How does a small helical protein grip a surface that mixes acidic side chains with a modest nonpolar patch and a lone arginine? Charged groups give up water reluctantly, so covering such a site means finding them partners. The target here is the regulatory protein RecX from Sunxiuqinia, and the design is a 93-residue minibinder. Nothing is measured in a lab: structures and outcomes alike are computed predictions.

Target sequence: MEMTSKQSEVFYRAAAICSRAEKCSTDILTKLAQWEVDEMDAGVVLEQLIAEKYVDDERFARSFVKDKFRFNKWGKIKIAYQLRAKRIDSNTIETAMNEIDDEAYRETLIELIAEKNKSVKGSNSYDRKAKLIRFAQARGFEMDLIYQAMAEVLK

Starting binder: MSVRERLLERLNRALEALRARVEEVKARPSSDPAERERQIEELERQRREIRELVREIYERVRRGEGDGGGRLTREEREAVIELYIIAAAINRL

Modelled complex:
Amino acid sequence: MEMTSKQSEVFYRAAAICSRAEKCSTDILTKLAQWEVDEMDAGVVLEQLIAEKYVDDERFARSFVKDKFRFNKWGKIKIAYQLRAKRIDSNTIETAMNEIDDEAYRETLIELIAEKNKSVKGSNSYDRKAKLIRFAQARGFEMDLIYQAMAEVLK
Amino acid sequence: MSVRERLLERLNRALEALRARVEEVKARPSSDPAERERQIEELERQRREIRELVREIYERVRRGEGDGGGRLTREEREAVIELYIIAAAINRL
């Protein structure tokens, strides 16, 4: 695991970024490409960042799932889509979804739909329901849960 | 189609072929050290060819040629990042 002087300079620069915020492998490779570090040097630097625990895609995925659900109120479909775009593998994504409590997930969806229902406009009840569905879908929630939540809200 | 668009199309085809070959080697590694060395060298040759395509795209970006002007398009950035991901995978072989 010996790095050249050039690789070491890149490593310390990237490690500083990792210290300020959780980064996955793809985030770092994107930065290294922007810095025009060639792909061979980038690979060496990334492996060292992983070895020293600056980068850990499983840790990143768990934090991402928790934060996007807690603070952005995203559904799992949207969270998974974003993690796939970062090239995080399916098993890691699946495991990371355990950070979301199932009951909290369903309750959040119900609350989101109930709040949207207070302001949604439409020409008839069918039109308003369609808008609620589209709202929840855009946030990445599963259709079966959306229907269940709508049934709860619209009783 | 612009030259940058043709280069990107070639780049994406080459990336797909290299990715498939890397997965094949990963799934069925040779037990013969000489054959394994030949496999890895072939992958590295393909990576170097792809690096040359990337260099050609960067040259046109530097000159401001094509639809993206002086910046990589989103599709070009994604392809470049794919090279980096594949190179990292080759390193792990």

The binder meets RecX with its second and third helices. Each mutant is made from, and compared with, the current lead, meaning the best design so far. Residues belong to the binder unless marked as the target's.

## Mutant 1

What does R47G/Y58F/E82Q, spanning both helices, do to the starting design?

Result: It is predicted to diminish binding greatly. No reliable complex emerges, so only the old contacts offer clues. Arg47 and Glu82 form salt bridges with target Glu39 and Arg87, respectively, while Tyr58 grazes target Ala33. Losing both bridges may matter, and glycine may also loosen helix 2.

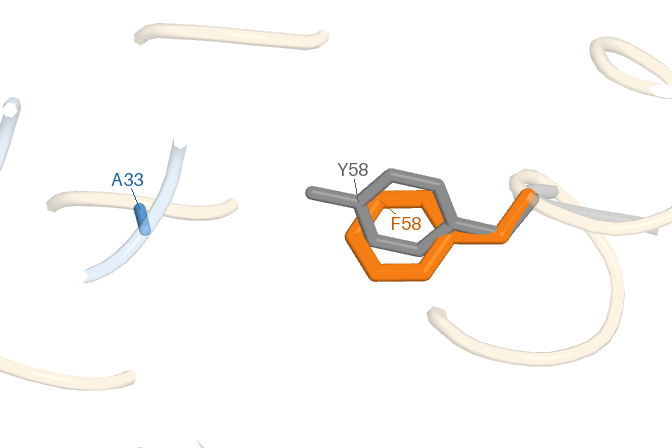
Y58F is overlaid on the earlier pose near target Ala33, with the old side chain gray, the new one orange and target residues blue. These views use one predicted model apiece and draw its polar contacts as dashes; a bond that most other predictions lack is treated as absent in the text.

## Mutant 2

How does R47Y/E78S/E82R fare?

Result: Predicted binding falls steeply, and the binder's placement is uncertain. The same two bridges are removed, along with Glu78's light touch on target Arg87. Arg82 might repel that arginine, but the edits cannot be judged separately.

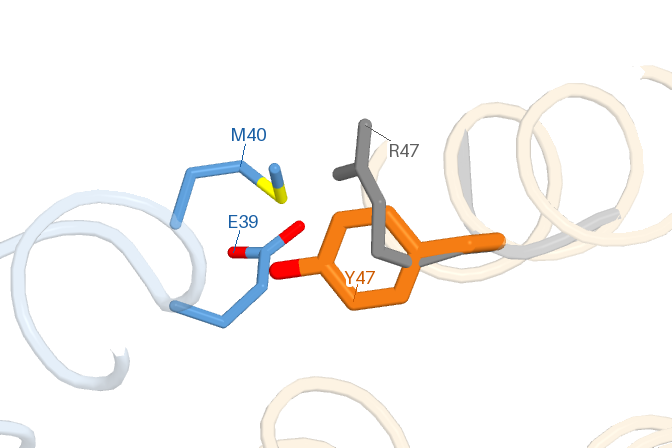
R47Y is laid onto the earlier pose beside target Glu39 and Met40.

## Mutant 3

What follows from Y58R alone, on helix 2?

Result: This edit is predicted to boost binding, and the mutant becomes the current lead. Where tyrosine only brushes target Ala33, arginine hydrogen-bonds to its backbone and lies against target Glu36. Arg51 also gains a salt bridge with target Asp38. A long, positive hydrogen-bond donor seems well suited to this acidic loop.

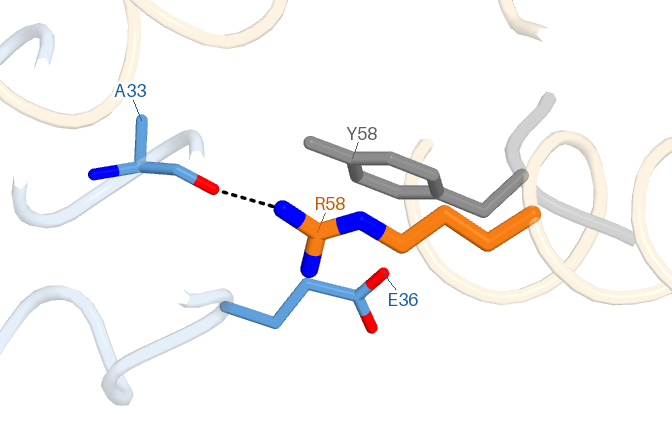
Y58R is shown with target Ala33 and Glu36.

## Mutant 4

What happens when E82M removes a charge from helix 3?

Result: Predicted binding is about the same, so the current lead stays. Methionine gives up the salt bridge with target Arg87 and hardly reaches that residue. The bridge appears dispensable here, perhaps because water competes well for such charges.

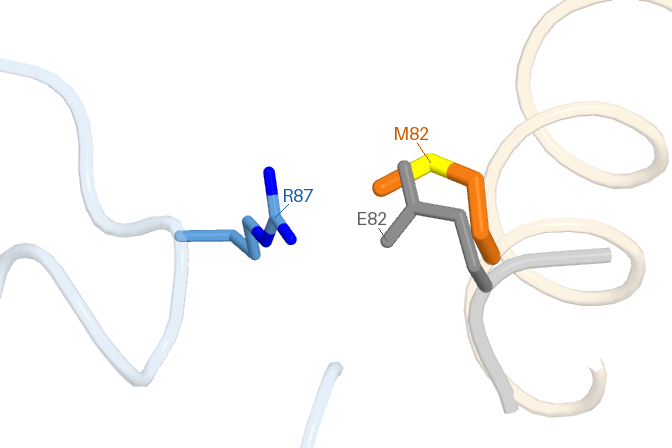
E82M appears beside target Arg87.

## Mutant 5

How does helix 3 respond to I81Q/E82Y/I85V?

Result: The trio is predicted to diminish binding. Gln81 keeps isoleucine's contact with target Thr30 and adds a hydrogen bond. Tyr82 trades the bridge to target Arg87 for packing, and Val85 still meets that arginine. Elsewhere, Arg47 gains packing against target Glu39, while Tyr84 loses target Asp38. These mixed changes reveal no clear cause.

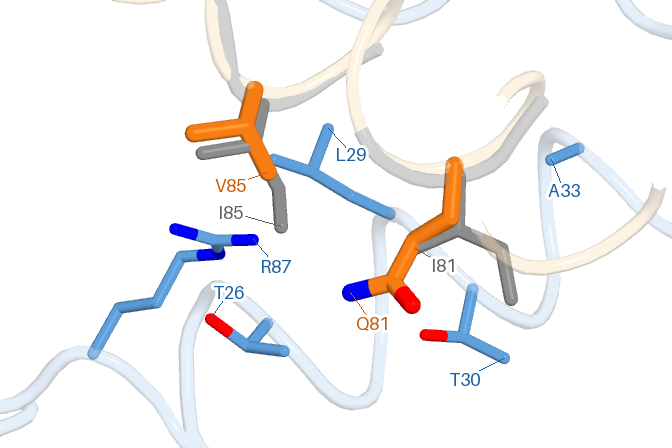
I81Q and I85V are drawn with target Leu29, Thr30 and Arg87.

## Mutant 6

And what of I81R by itself?

Result: The prediction hardly moves, and the edit is not kept. Arg81 still rests on target Thr30 and now hydrogen-bonds to it, but brings positive charge near target Arg87. Packing also shifts elsewhere, with Arg47 leaving target Met40 and Tyr84 reaching target Leu32. Gains and costs may cancel.

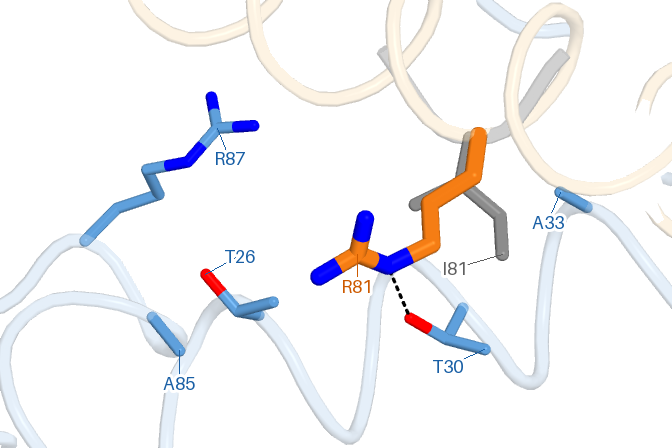
I81R sits among target residues including Thr30, Ala33 and Arg87.

## Mutant 7

Does N91S, near the end of helix 3, change anything?

Result: Binding is predicted to hold steady, and the current lead remains. Asn91 only skims target Gly43 and Glu47, and the shorter serine makes no lasting contact. There is probably little to lose.

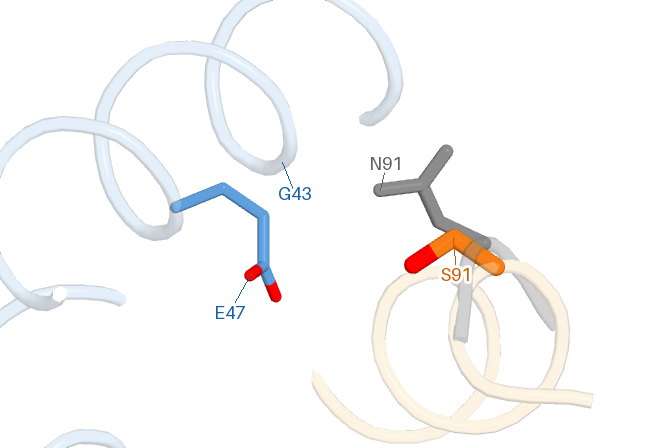
N91S is shown near target Gly43 and Glu47.

## Mutant 8

What does Y84L, an aromatic-to-aliphatic swap on helix 3, bring?

Result: It is predicted to diminish binding sharply, leaving no dependable pose. Tyr84 nestles against target Ala33, Val37, Asp38, Glu39 and Ala42, and hydrogen-bonds to the backbone of target Val37. Leucine is shorter and has no hydroxyl, which suggests that being nonpolar is not enough here.

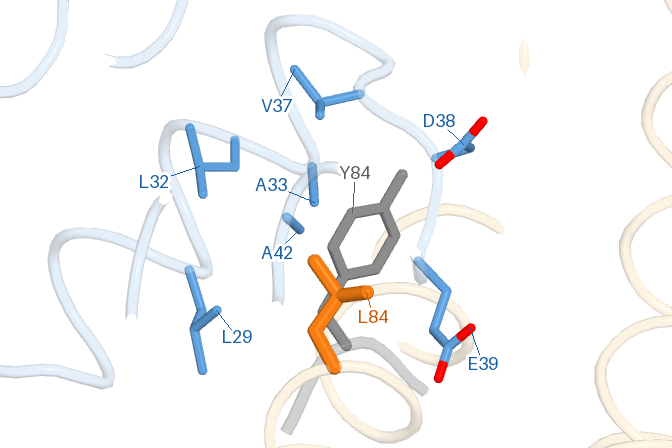
Y84L is surrounded by target residues including Ala33, Val37, Glu39 and Ala42.

## Mutant 9

How does the long, charged side chain of Y84R compare with tyrosine?

Result: Again the predicted loss of binding is large, and the complex cannot be modelled with confidence. Acidic target residues lie nearby, but arginine may be a poor substitute for a ring against target Ala33 and Ala42.

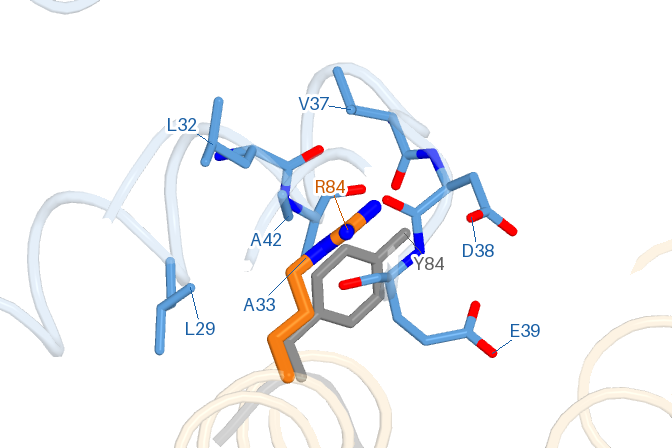
Y84R is superimposed on the earlier pose near target Ala33, Val37, Glu39 and Ala42.

## Mutant 10

What about a small polar residue, with Y84N?

Result: This too is predicted to diminish binding greatly. Asn84 hydrogen-bonds to the backbone of target Leu29 and touches target Leu29 and Glu39, but lacks tyrosine's broad packing. Arg51 also loses its bridge to target Asp38. Together, the three replacements suggest that this pocket favors a large ring tipped with a hydrogen-bonding group.

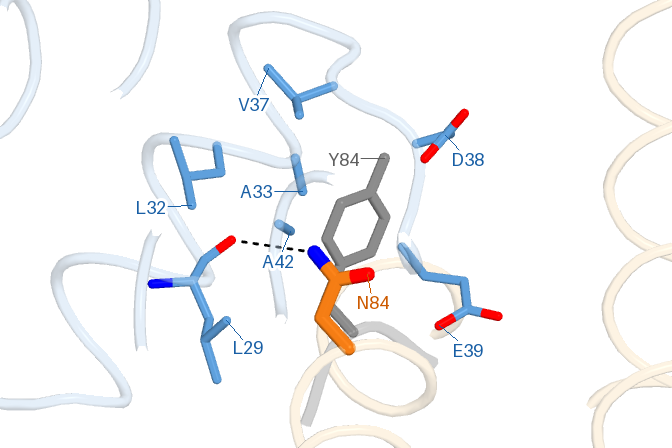
Y84N is shown with target Leu29, Ala33, Val37 and Glu39.

## Mutant 11

Back on helix 2, what is the effect of R51Q?

Result: Expected binding drops far below the current lead's, with no trustworthy pose. Arg51 forms salt bridges with target Asp38 and Glu39. Glutamine can donate hydrogen bonds but is neutral and shorter, so charge, reach or both probably matter.

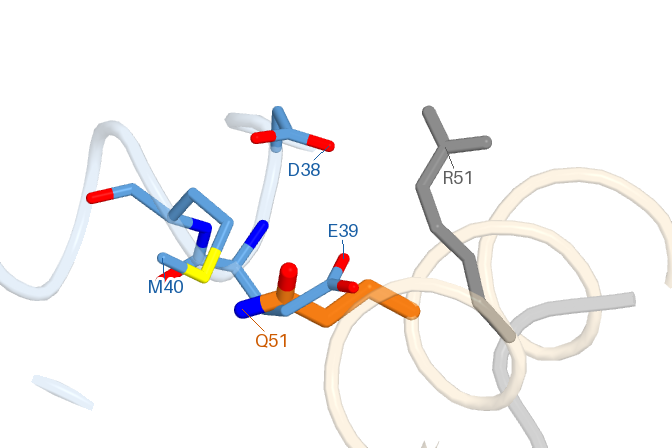
R51Q is placed on the earlier pose beside target Asp38, Glu39 and Met40.

## Mutant 12

Where does R58L/L83I/Y84R leave the design?

Result: The combination is predicted to diminish binding severely, and its new contacts are uncertain. Leucine cannot make Arg58's hydrogen bond to target Ala33, and L83I reshapes a side chain that leans on target Glu39. Y84R is highly damaging alone, so little can be learned about its companions.

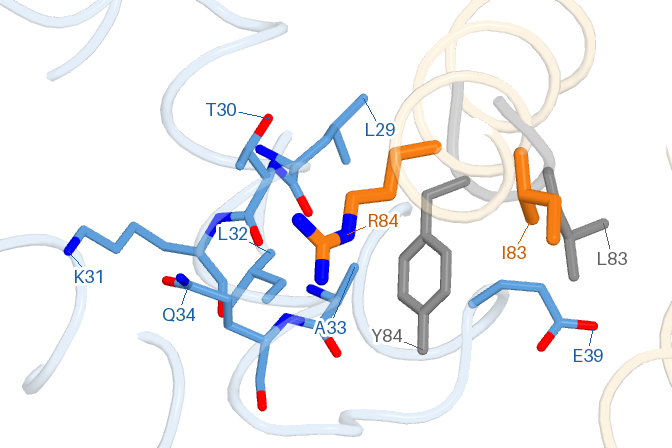
Y84R and L83I are overlaid on the earlier pose near target Leu29, Ala33 and Glu39.

## Mutant 13

What comes of the nonpolar edits R47W/I81V/A88I?

Result: Predicted binding declines. Trp47 lies against target Glu39 but lacks arginine's salt bridge and its contact with target Met40. Val81 reaches target Leu29 as well as Thr30, while Ile88 remains peripheral. Arg58 gains a bridge to target Glu36, yet Tyr84 loses packing with target Val37 and Asp38. The losses at positions 47 and 84 may outweigh the gains, though no edit is isolated.

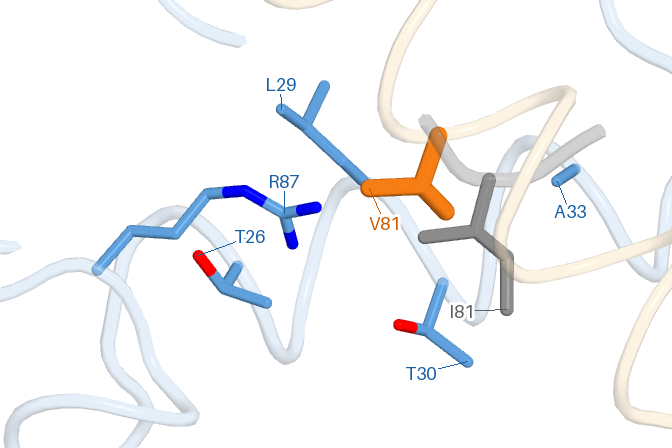
I81V is drawn with target Leu29, Thr30 and Arg87.

## Mutant 14

How does V80N/E82M/N91M, all on helix 3, turn out?

Result: It is predicted to diminish binding. Met91 gains contact with target Met40, Gly43 and Val44, Met82 rests against target Arg87, and Asn80, like valine, scarcely meets target Ala33. However, Arg51 loses its bridge to target Asp38, and Arg58 its packing with target Glu36. New contacts at the edge may not repay a looser hold on the acidic loop.

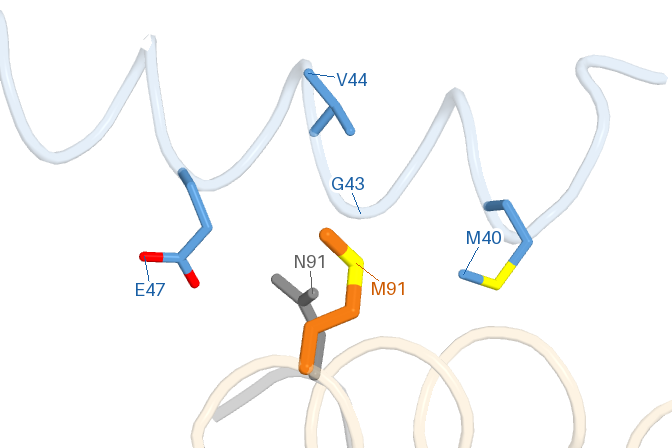
N91M appears with target Met40, Gly43, Val44 and Glu47.

## Mutant 15

What should we expect from E44W/R58A/E82P?

Result: A large fall in binding is predicted, with no settled pose. Tryptophan adds bulk where Glu44 just reaches target Met40, and alanine removes Arg58's hold on target Ala33 and Glu36. Proline, lacking a backbone NH, may distort helix 3. Any of these could contribute.

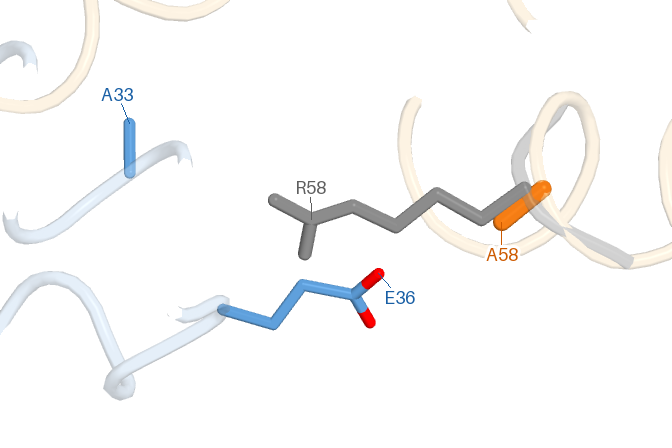
R58A is set onto the earlier pose beside target Ala33 and Glu36.

## Mutant 16

What does V3E/V80I/I90V, on helices 1 and 3, do?

Result: It is predicted to boost binding, and all three edits join Y58R in the current lead. Positions 3 and 90 make no stable target contact before or after. Ile80, one carbon larger than valine, turns a glancing touch on target Ala33 into real packing. Nearby, Ile81 gains target Leu29, and Tyr84 adds a hydrogen bond to the backbone of target Leu32 while losing contact with target Asp38. V80I is a plausible contributor, but it is never tested alone.

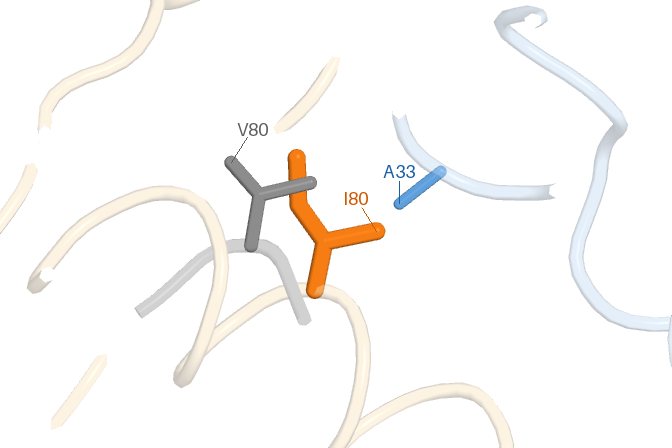
V80I is shown next to target Ala33.

## Mutant 17

What happens when R62E reverses a charge on helix 2?

Result: The reversal is predicted to diminish binding greatly and is not kept. Arg62 forms a salt bridge with target Glu36, whereas Glu62 finds no steady partner and is probably repelled. Arg47 also loses contact with target Met40.

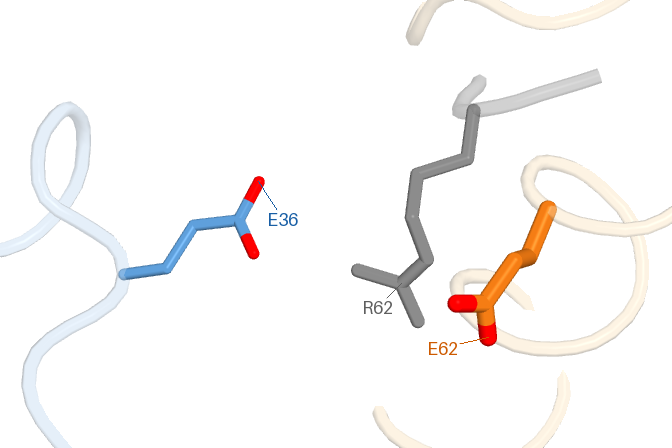
R62E is drawn with target Glu36.

## The overall best

Mutant 16, carrying V3E/Y58R/V80I/I90V relative to the start, is the best design. It is predicted to bind far better than the starting binder, with a confidently modelled interface.

Final binder: MSERERLLERLNRALEALRARVEEVKARPSSDPAERERQIEELERQRREIRELVREIRERVRRGEGDGGGRLTREEREAIIELYIIAAAVNRL

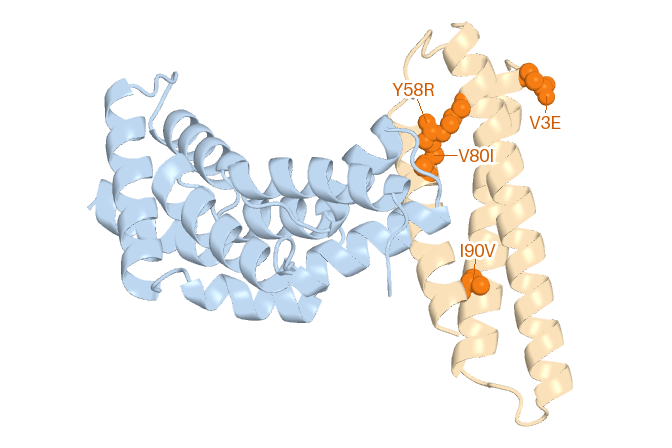
The whole final complex shows the target in pale blue and the binder in pale orange, with side chains changed from the start as orange spheres.

## What this target asks of a binder

The predictions favor tyrosine at position 84, packed among target Leu29, Leu32, Ala33, Glu39 and Ala42 and hydrogen-bonded to the target backbone. In the best design, isoleucines at 80, 81 and 85 extend this packing over target Leu29, Thr30 and Ala33, although position 81 also tolerates arginine.

Along helix 2, they favor long, positive side chains facing target Glu36, Asp38 and Glu39. Single edits support arginine at 51, 58 and 62, while the case for Arg47 rests on its contacts and on combined edits. Positions 82 and 91 look more forgiving, accepting methionine and serine, respectively.

The predictions argue against replacing Tyr84, neutralizing or reversing those arginines and, less certainly, putting glycine or proline into the contacting helices. Extra contacts elsewhere seem most useful when the tyrosine anchor and the positive face stay in place.